Designing a minibinder against a cyanobacterial DUF433 protein

An arginine on a loop of the target offers a binder two things at once: a positive charge at its tip and a stalk of carbon to lie against. It marks one end of our site on a DUF433 domain-containing protein from Cyanophyceae. Every structure and outcome here is computed, and none comes from an assay.

The target sequence is: MNAKLVNSLVQIIESLTPEEQSLLFERLHNNTIQVTPGVCGGQPRIRNTRIPVWTLVAFRQQGADDEELLRNYPTLNPADLSATWLYYEQHREECDRVIASLNEDRDD

We start from this 92-residue minibinder: SLKERLERIMRRRIEEFLAAVRRHRGRISESKFRKIWRIARIMLRQAEGLDEDITEEDYREALGIFRNVLRSVLERFLPGPAVREIIRRVLR

Modelled complex:
């Protein structure tokens, strides 16, 4: 990939209206987090992976930073994590319920 | 199924992993041990949430992630000699 392609994309994006830019970023974000019946139990997941949003949030809550997560999940990139954290902020109650069920199922 | 096999392997390795960490309990706080335990549970719950039709590639990826996570946990919470000893015994 060369910088000229990136510069061209930036020029195109800058020619969009604010509304069009918002739609573009919304569509790019939606493509990162997928909900598919029958895959990961229907949980939100990262792109075509089988990595659920709740898993990444749960590890972060146990002290993992972005660098550790990217090291552990080689198929992920920094944009994937950014989309994950944004999705969590927008769907906090749903995700917290899944994570809480982990703490309430006591298997010693 | 590959999912069931993944779950069995992860349960067994988590038991071995936690037993190995317990041998170094004097080098970590109880709070840190509880975090290690919770992290291991997150991995098992992720595997339990997979669909039954995972591919061989999905299976290998999941095991790779599992190993990476446990290694990162050891490196975060335990001194280097203990990390090397546990990796040798459990995460080979």
């Amino acid at each position: 990939m060369n910088a000229k392609l990136v510069n061209s994309l930036v020029q195109i994006i800058e020619s969009l209206t604010p509304e069009e830019q918002s739609l573009l970023f919304e569509r790019l974000h939606n493509n990162t987090i997928q909900v598919t019946p029958g895959v990961c139990g229907g949980q939100p997941r990262i792109r075509n992976t089988r990595i659920p949003v709740w898993t990444l949030v749960a590890f972060r809550q146990q002290g993992a930073d972005d660098e550790e997560l990217l090291r552990n999940y080689p198929t992920l990139n920094p944009a994937d994590l950014s989309a994950t954290w944004l999705y969590y902020e927008q769907h906090r109650e749903e995700c917290d319920r899944v994570i809480a069920s982990l703490n309430e199922d006591r298997d010693d | 199924s590959l999912k069931e096999r993944l779950e069995r392997i992860m349960r067994r390795r988590i038991e071995e992993f936690l037993a190995a960490v317990r041998r170094h309990r004097g080098r970590i706080s109880e709070s840190k041990f509880r975090k290690i335990w919770r992290i291991a549970r997150i991995m098992l719950r992720q595997a339990e949430g997979l669909d039954e039709d995972i591919t061989e590639e999905d299976y290998r990826e999941a095991l790779g992630i599992f190993r990476n996570v446990l290694r990162s946990v050891l490196e975060r919470f335990l001194p280097g000699p203990a990390v090397r000893e546990i990796i040798r015994r459990v995460l080979r």

The binder's second and third helices cover the target's Trp54, Phe59 and Tyr73. The loop between them meets that arginine, the target's Arg50, while the target's Glu68 lies at the far end. Each trial makes replacements in the best binder so far, which we call the reference.

We begin with leucine 50 to lysine. Predicted affinity falls sharply. The binder's leucine lay against the target's Arg50, and with lysine the model finds no reliable pose. Placing one positive charge beside another is a plausible cause.

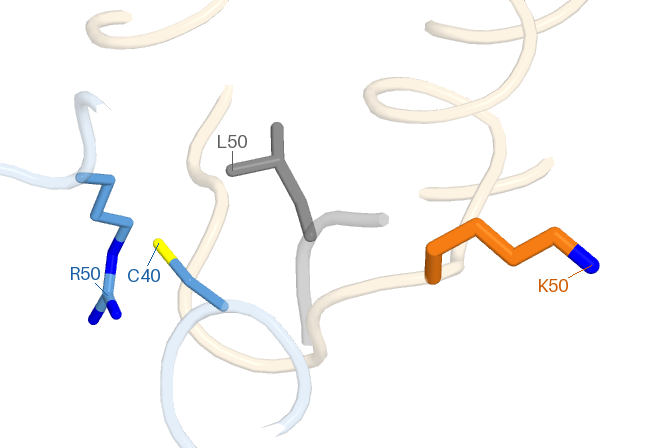
Leucine 50 to lysine, overlaid on the earlier pose, with the old side chain gray, the new one orange and the target's Cys40 and Arg50 blue. In every panel, a dashed line is a polar contact in that particular model; the text follows the consensus of the predictions, so the two can differ.

Next comes arginine 76 to lysine, and predicted binding is essentially unchanged. Lysine keeps the salt bridge to the target's Glu68 but gives up the contact with its Gly63, which therefore seems dispensable. The reference stays.

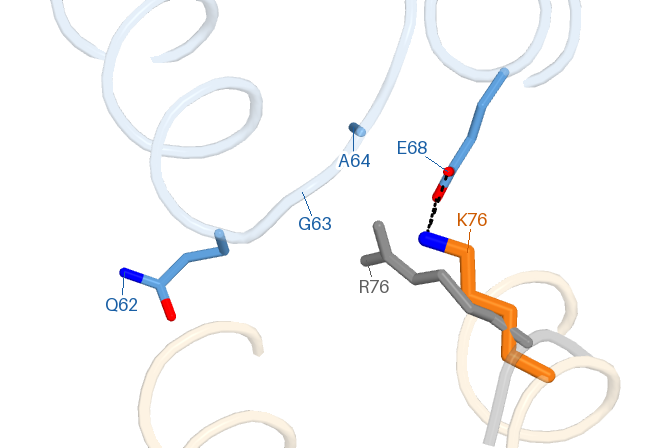
Arginine 76 to lysine, near the target's Gln62, Gly63, Ala64 and Glu68.

Now we combine isoleucine 42 to tryptophan, glutamine 46 to asparagine, isoleucine 65 to phenylalanine and serine 72 to histidine. The design is far less likely to bind, by the model. The pose shifts. Position 42 leaves the target's Ala58 and Phe59 for its Leu102, and the shorter asparagine loses the hold on the target's Pro52, Trp54, Thr55 and Tyr73. The rings at 65 and 72 find new partners, but the added bulk may spoil the overall fit.

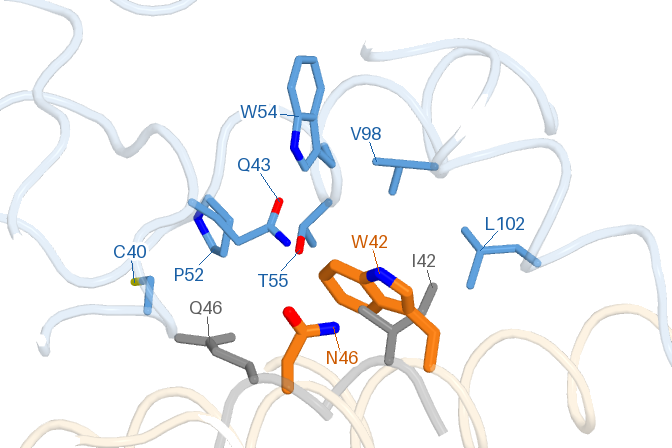
Isoleucine 42 to tryptophan and glutamine 46 to asparagine, with the old binder overlaid on the new pose, near the target's Pro52, Trp54, Thr55 and Leu102.

With isoleucine 39 to phenylalanine, isoleucine 42 to methionine, aspartate 51 to arginine and glutamate 61 to aspartate, predicted affinity is much lower. No dependable complex emerges. Both isoleucines sat on the target's Phe59, the glutamate hydrogen-bonded to its Thr75, and the aspartate paired with its Arg50. Reversing that last charge is suspect, though we cannot separate it from the rest.

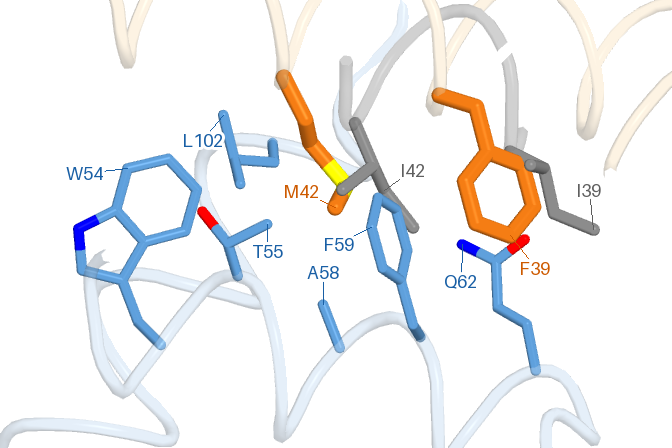
Isoleucine 42 to methionine and isoleucine 39 to phenylalanine, near the target's Ala58, Phe59 and Gln62.

Take isoleucine 42 to leucine, methionine 43 to arginine, isoleucine 54 to leucine and serine 72 to alanine. Predicted binding is greatly reduced, again without a trustworthy pose. The set puts a charge where methionine touched the target's Phe59, reshapes nonpolar contacts with its Phe59 and Arg50, and removes the hydroxyl that bonded to its Asn72. Any of these could contribute.

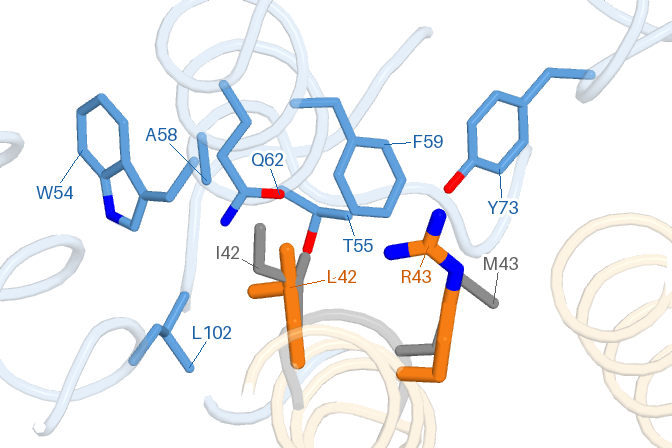
Isoleucine 42 to leucine and methionine 43 to arginine, near the target's Ala58, Phe59 and Tyr73.

Methionine 43 to glutamine, on its own, leaves predicted binding about the same. Glutamine rests on the target's Phe59 as methionine did, suggesting that a neutral side chain of similar length will serve. We keep the reference.

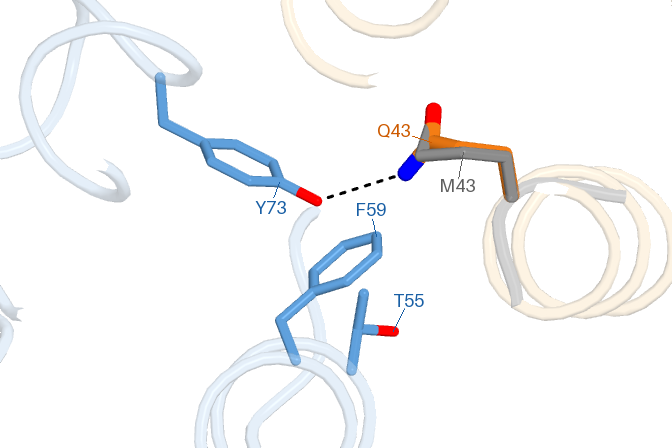
Methionine 43 to glutamine, beside the target's Thr55, Phe59 and Tyr73.

The next trial joins leucine 50 to glutamine, aspartate 51 to glutamate, isoleucine 54 to tyrosine and serine 72 to alanine. Predicted affinity falls steeply. Glutamine and tyrosine still touch the target's Arg50, and glutamine even bonds to its backbone. But the longer glutamate lies on the target's Gly38 and Val39 without the salt bridge to Arg50, and alanine cannot bond to the target's Asn72. Keeping a charge does not guarantee keeping its partner.

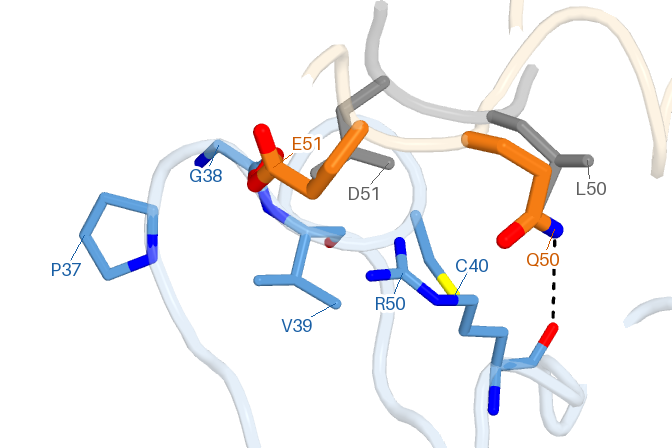
Aspartate 51 to glutamate and leucine 50 to glutamine, near the target's Gly38, Val39 and Arg50.

What about arginine 38 to threonine, arginine 45 to asparagine, isoleucine 65 to valine and arginine 76 to glutamate? Predicted affinity is lower. Threonine and valine retain the old contacts, but asparagine no longer reaches the target's Trp54. At 76, a negative charge now faces the target's Glu68, probably turning attraction into repulsion.

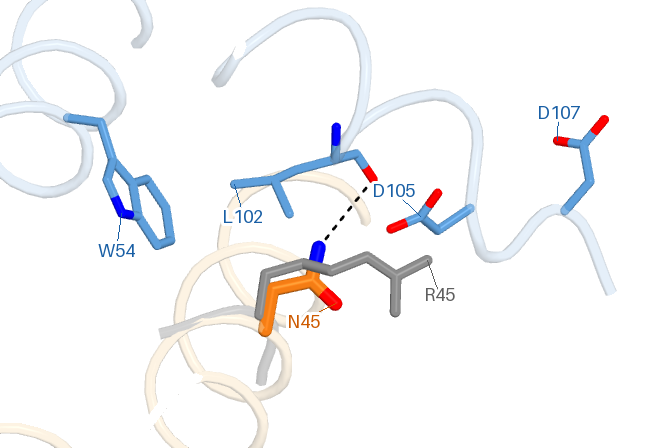
Arginine 45 to asparagine, near the target's Trp54 and Leu102.

We try aspartate 51 to leucine, isoleucine 54 to tryptophan, valine 69 to isoleucine and arginine 76 to leucine. By the model, this binder is much less likely to bind. Its placement is too uncertain to read contacts from, but leucines cannot form the old salt bridges to the target's Arg50 and Glu68, so both ends of the interface may suffer.

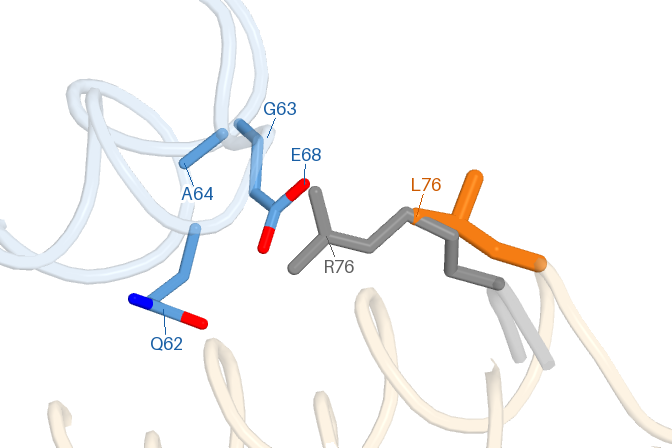
Arginine 76 to leucine, overlaid on the earlier pose, near the target's Gly63 and Glu68.

Serine 72 to phenylalanine comes alone, and predicted binding is reduced. The ring still touches the target's Glu68, but the hydrogen bond to its Asn72 is gone. A small hydroxyl appears to suit this polar patch better.

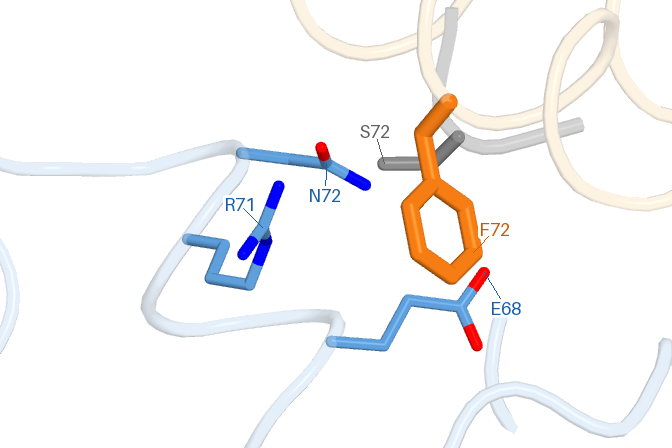
Serine 72 to phenylalanine, beside the target's Glu68, Arg71 and Asn72.

With isoleucine 65 to serine, predicted affinity rises. Serine keeps the contact with the target's Tyr73, and the binder's Gln46 gains a hydrogen bond to the backbone of the target's Arg50. Perhaps the smaller side chain lets the binder settle more snugly. This design becomes the reference.

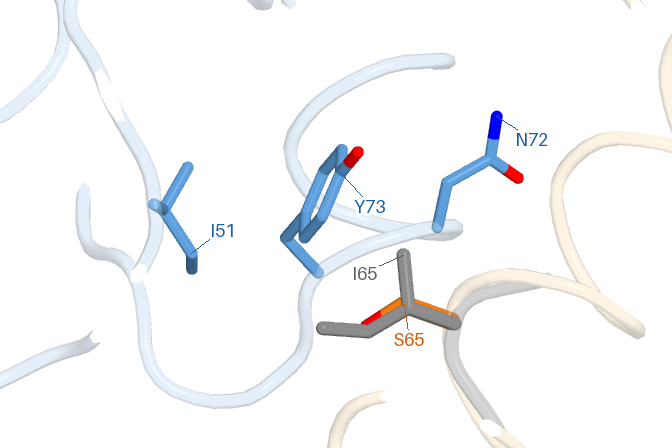
Isoleucine 65 to serine, near the target's Ile51, Asn72 and Tyr73.

Onto it go arginine 38 to histidine, aspartate 53 to asparagine, aspartate 58 to phenylalanine and arginine 76 to glycine. Predicted affinity is far lower, and the model cannot place the binder with confidence. Aspartate 58 paired with the target's Arg50 and arginine 76 with its Glu68, so we have again removed a salt bridge at each end. Glycine may also loosen the helix.

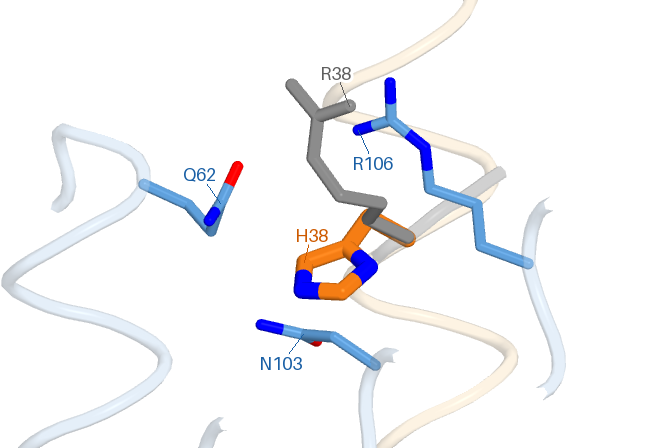
Arginine 38 to histidine, near the target's Gln62, Asn103 and Arg106.

Arginine 76 to asparagine follows, and predicted binding hardly changes. A hydrogen bond to the target's Glu68 replaces the salt bridge, while contacts with its Gln62 and Gly63 disappear. So a positive charge seems optional here, and a neutral donor will do. The reference keeps its arginine.

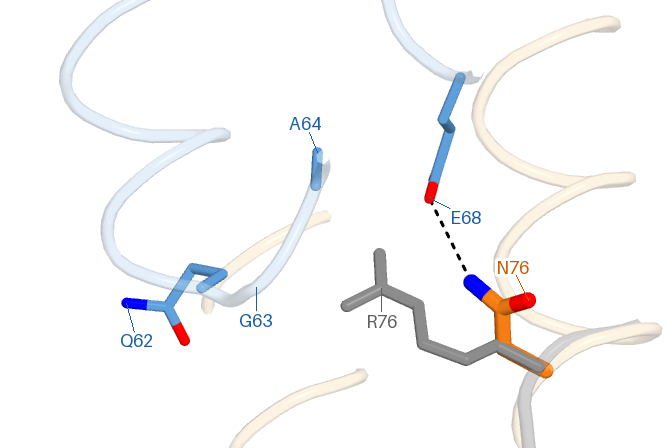
Arginine 76 to asparagine, near the target's Gln62, Gly63 and Glu68.

Consider isoleucine 39 to tryptophan, leucine 50 to alanine, aspartate 51 to asparagine and valine 69 to asparagine. Predicted binding is strongly reduced. Tryptophan keeps the old partners, and position 69 gains hydrogen bonds to the target's Asn72 and Tyr73. Yet alanine no longer holds the target's Arg50, and position 51 loses both its salt bridge to that arginine and its bond to the target's Cys40 backbone. The losses in the loop plausibly outweigh the gains.

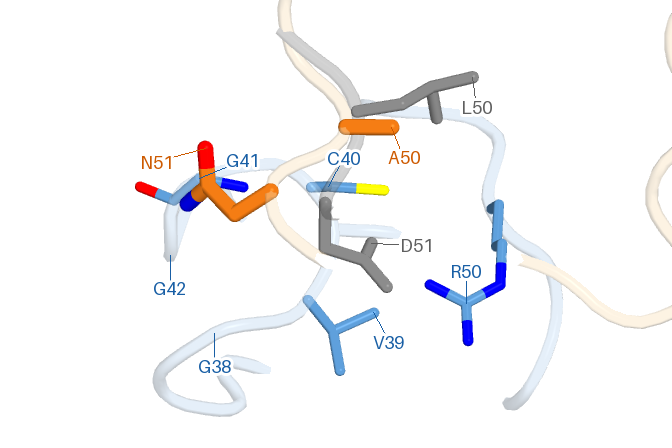
Aspartate 51 to asparagine and leucine 50 to alanine, near the target's Gly38, Cys40 and Arg50.

Then we make arginine 41 to lysine, glutamine 46 to threonine, aspartate 53 to arginine and valine 69 to isoleucine. Predicted affinity is higher. Lysine keeps the bond to the target's Leu102 backbone and now also lies against that residue. Threonine gives up several of glutamine's contacts but hydrogen-bonds to the target's Thr55. Where aspartate only grazed the target's Arg50, arginine bonds to its Gly38 backbone, and isoleucine extends the contact at 69 to the target's Tyr73. The credit belongs to the set, which carries forward as the reference.

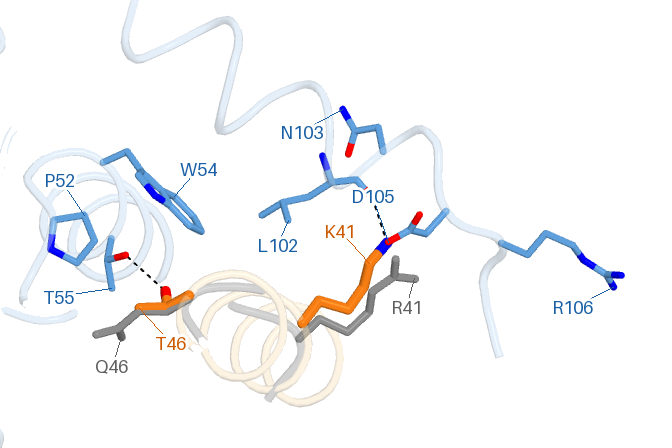
Glutamine 46 to threonine and arginine 41 to lysine, near the target's Pro52, Thr55, Leu102 and Asp105.

We turn to isoleucine 42 to methionine, glycine 49 to valine, arginine 53 to aspartate and aspartate 58 to glutamate. Predicted affinity falls a long way. Both acids pair with the target's Arg50, but the backbone bonds from position 49 to the target's Gly41 and from 53 to its Gly38 vanish. Methionine loses the target's Trp54, as does the binder's Arg45. An extra salt bridge apparently cannot make up for the altered fit.

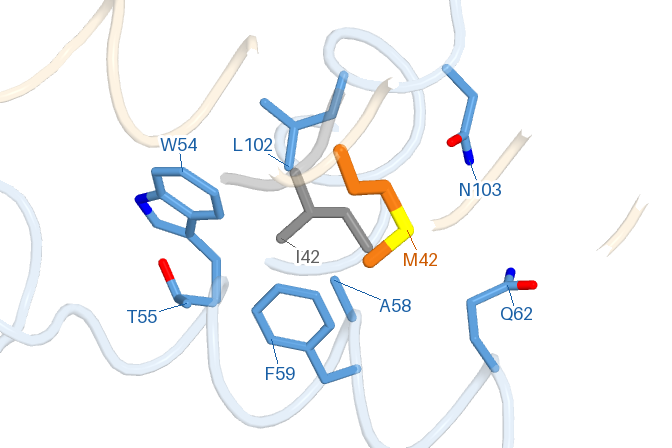
Isoleucine 42 to methionine, near the target's Trp54, Ala58, Phe59 and Gln62.

The best design therefore carries Lys41, Thr46, Arg53, Ser65 and Ile69. Its predicted affinity is far higher than at the start, and the model is confident of its interface.

Its sequence is: SLKERLERIMRRRIEEFLAAVRRHRGRISESKFRKIWRIAKIMLRTAEGLDERITEEDYREALGSFRNILRSVLERFLPGPAVREIIRRVLR

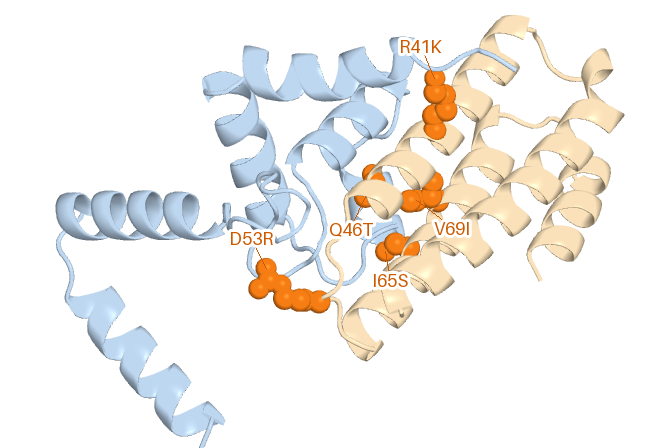
The final complex, with the target pale blue, the binder pale orange and the side chains that differ from the start as orange spheres.

What does this target want? Around its Arg50, the predictions favor a binder with nonpolar Leu50 and Ile54 against the arginine, and short acids, Asp51 and Asp58, paired with its charge. The binder's Gly49 and Arg53 add bonds to the target's backbone nearby. Over the target's Trp54, Phe59 and Tyr73, they favor medium-sized branched side chains, the binder's Ile39, Ile42 and Ile69, with its long Arg45 reaching Trp54 and its small Thr46 and Ser65 alongside. Toward the target's Asn72 and Glu68, they favor serine at binder position 72 and a hydrogen-bond donor, charged or neutral, at 76.

They argue against lysine at binder position 50 and a bulky ring at 72. More tentatively, since these replacements came only in groups, they discourage changing the binder's Ile42 or Asp51, or facing the target's Glu68 with an acid.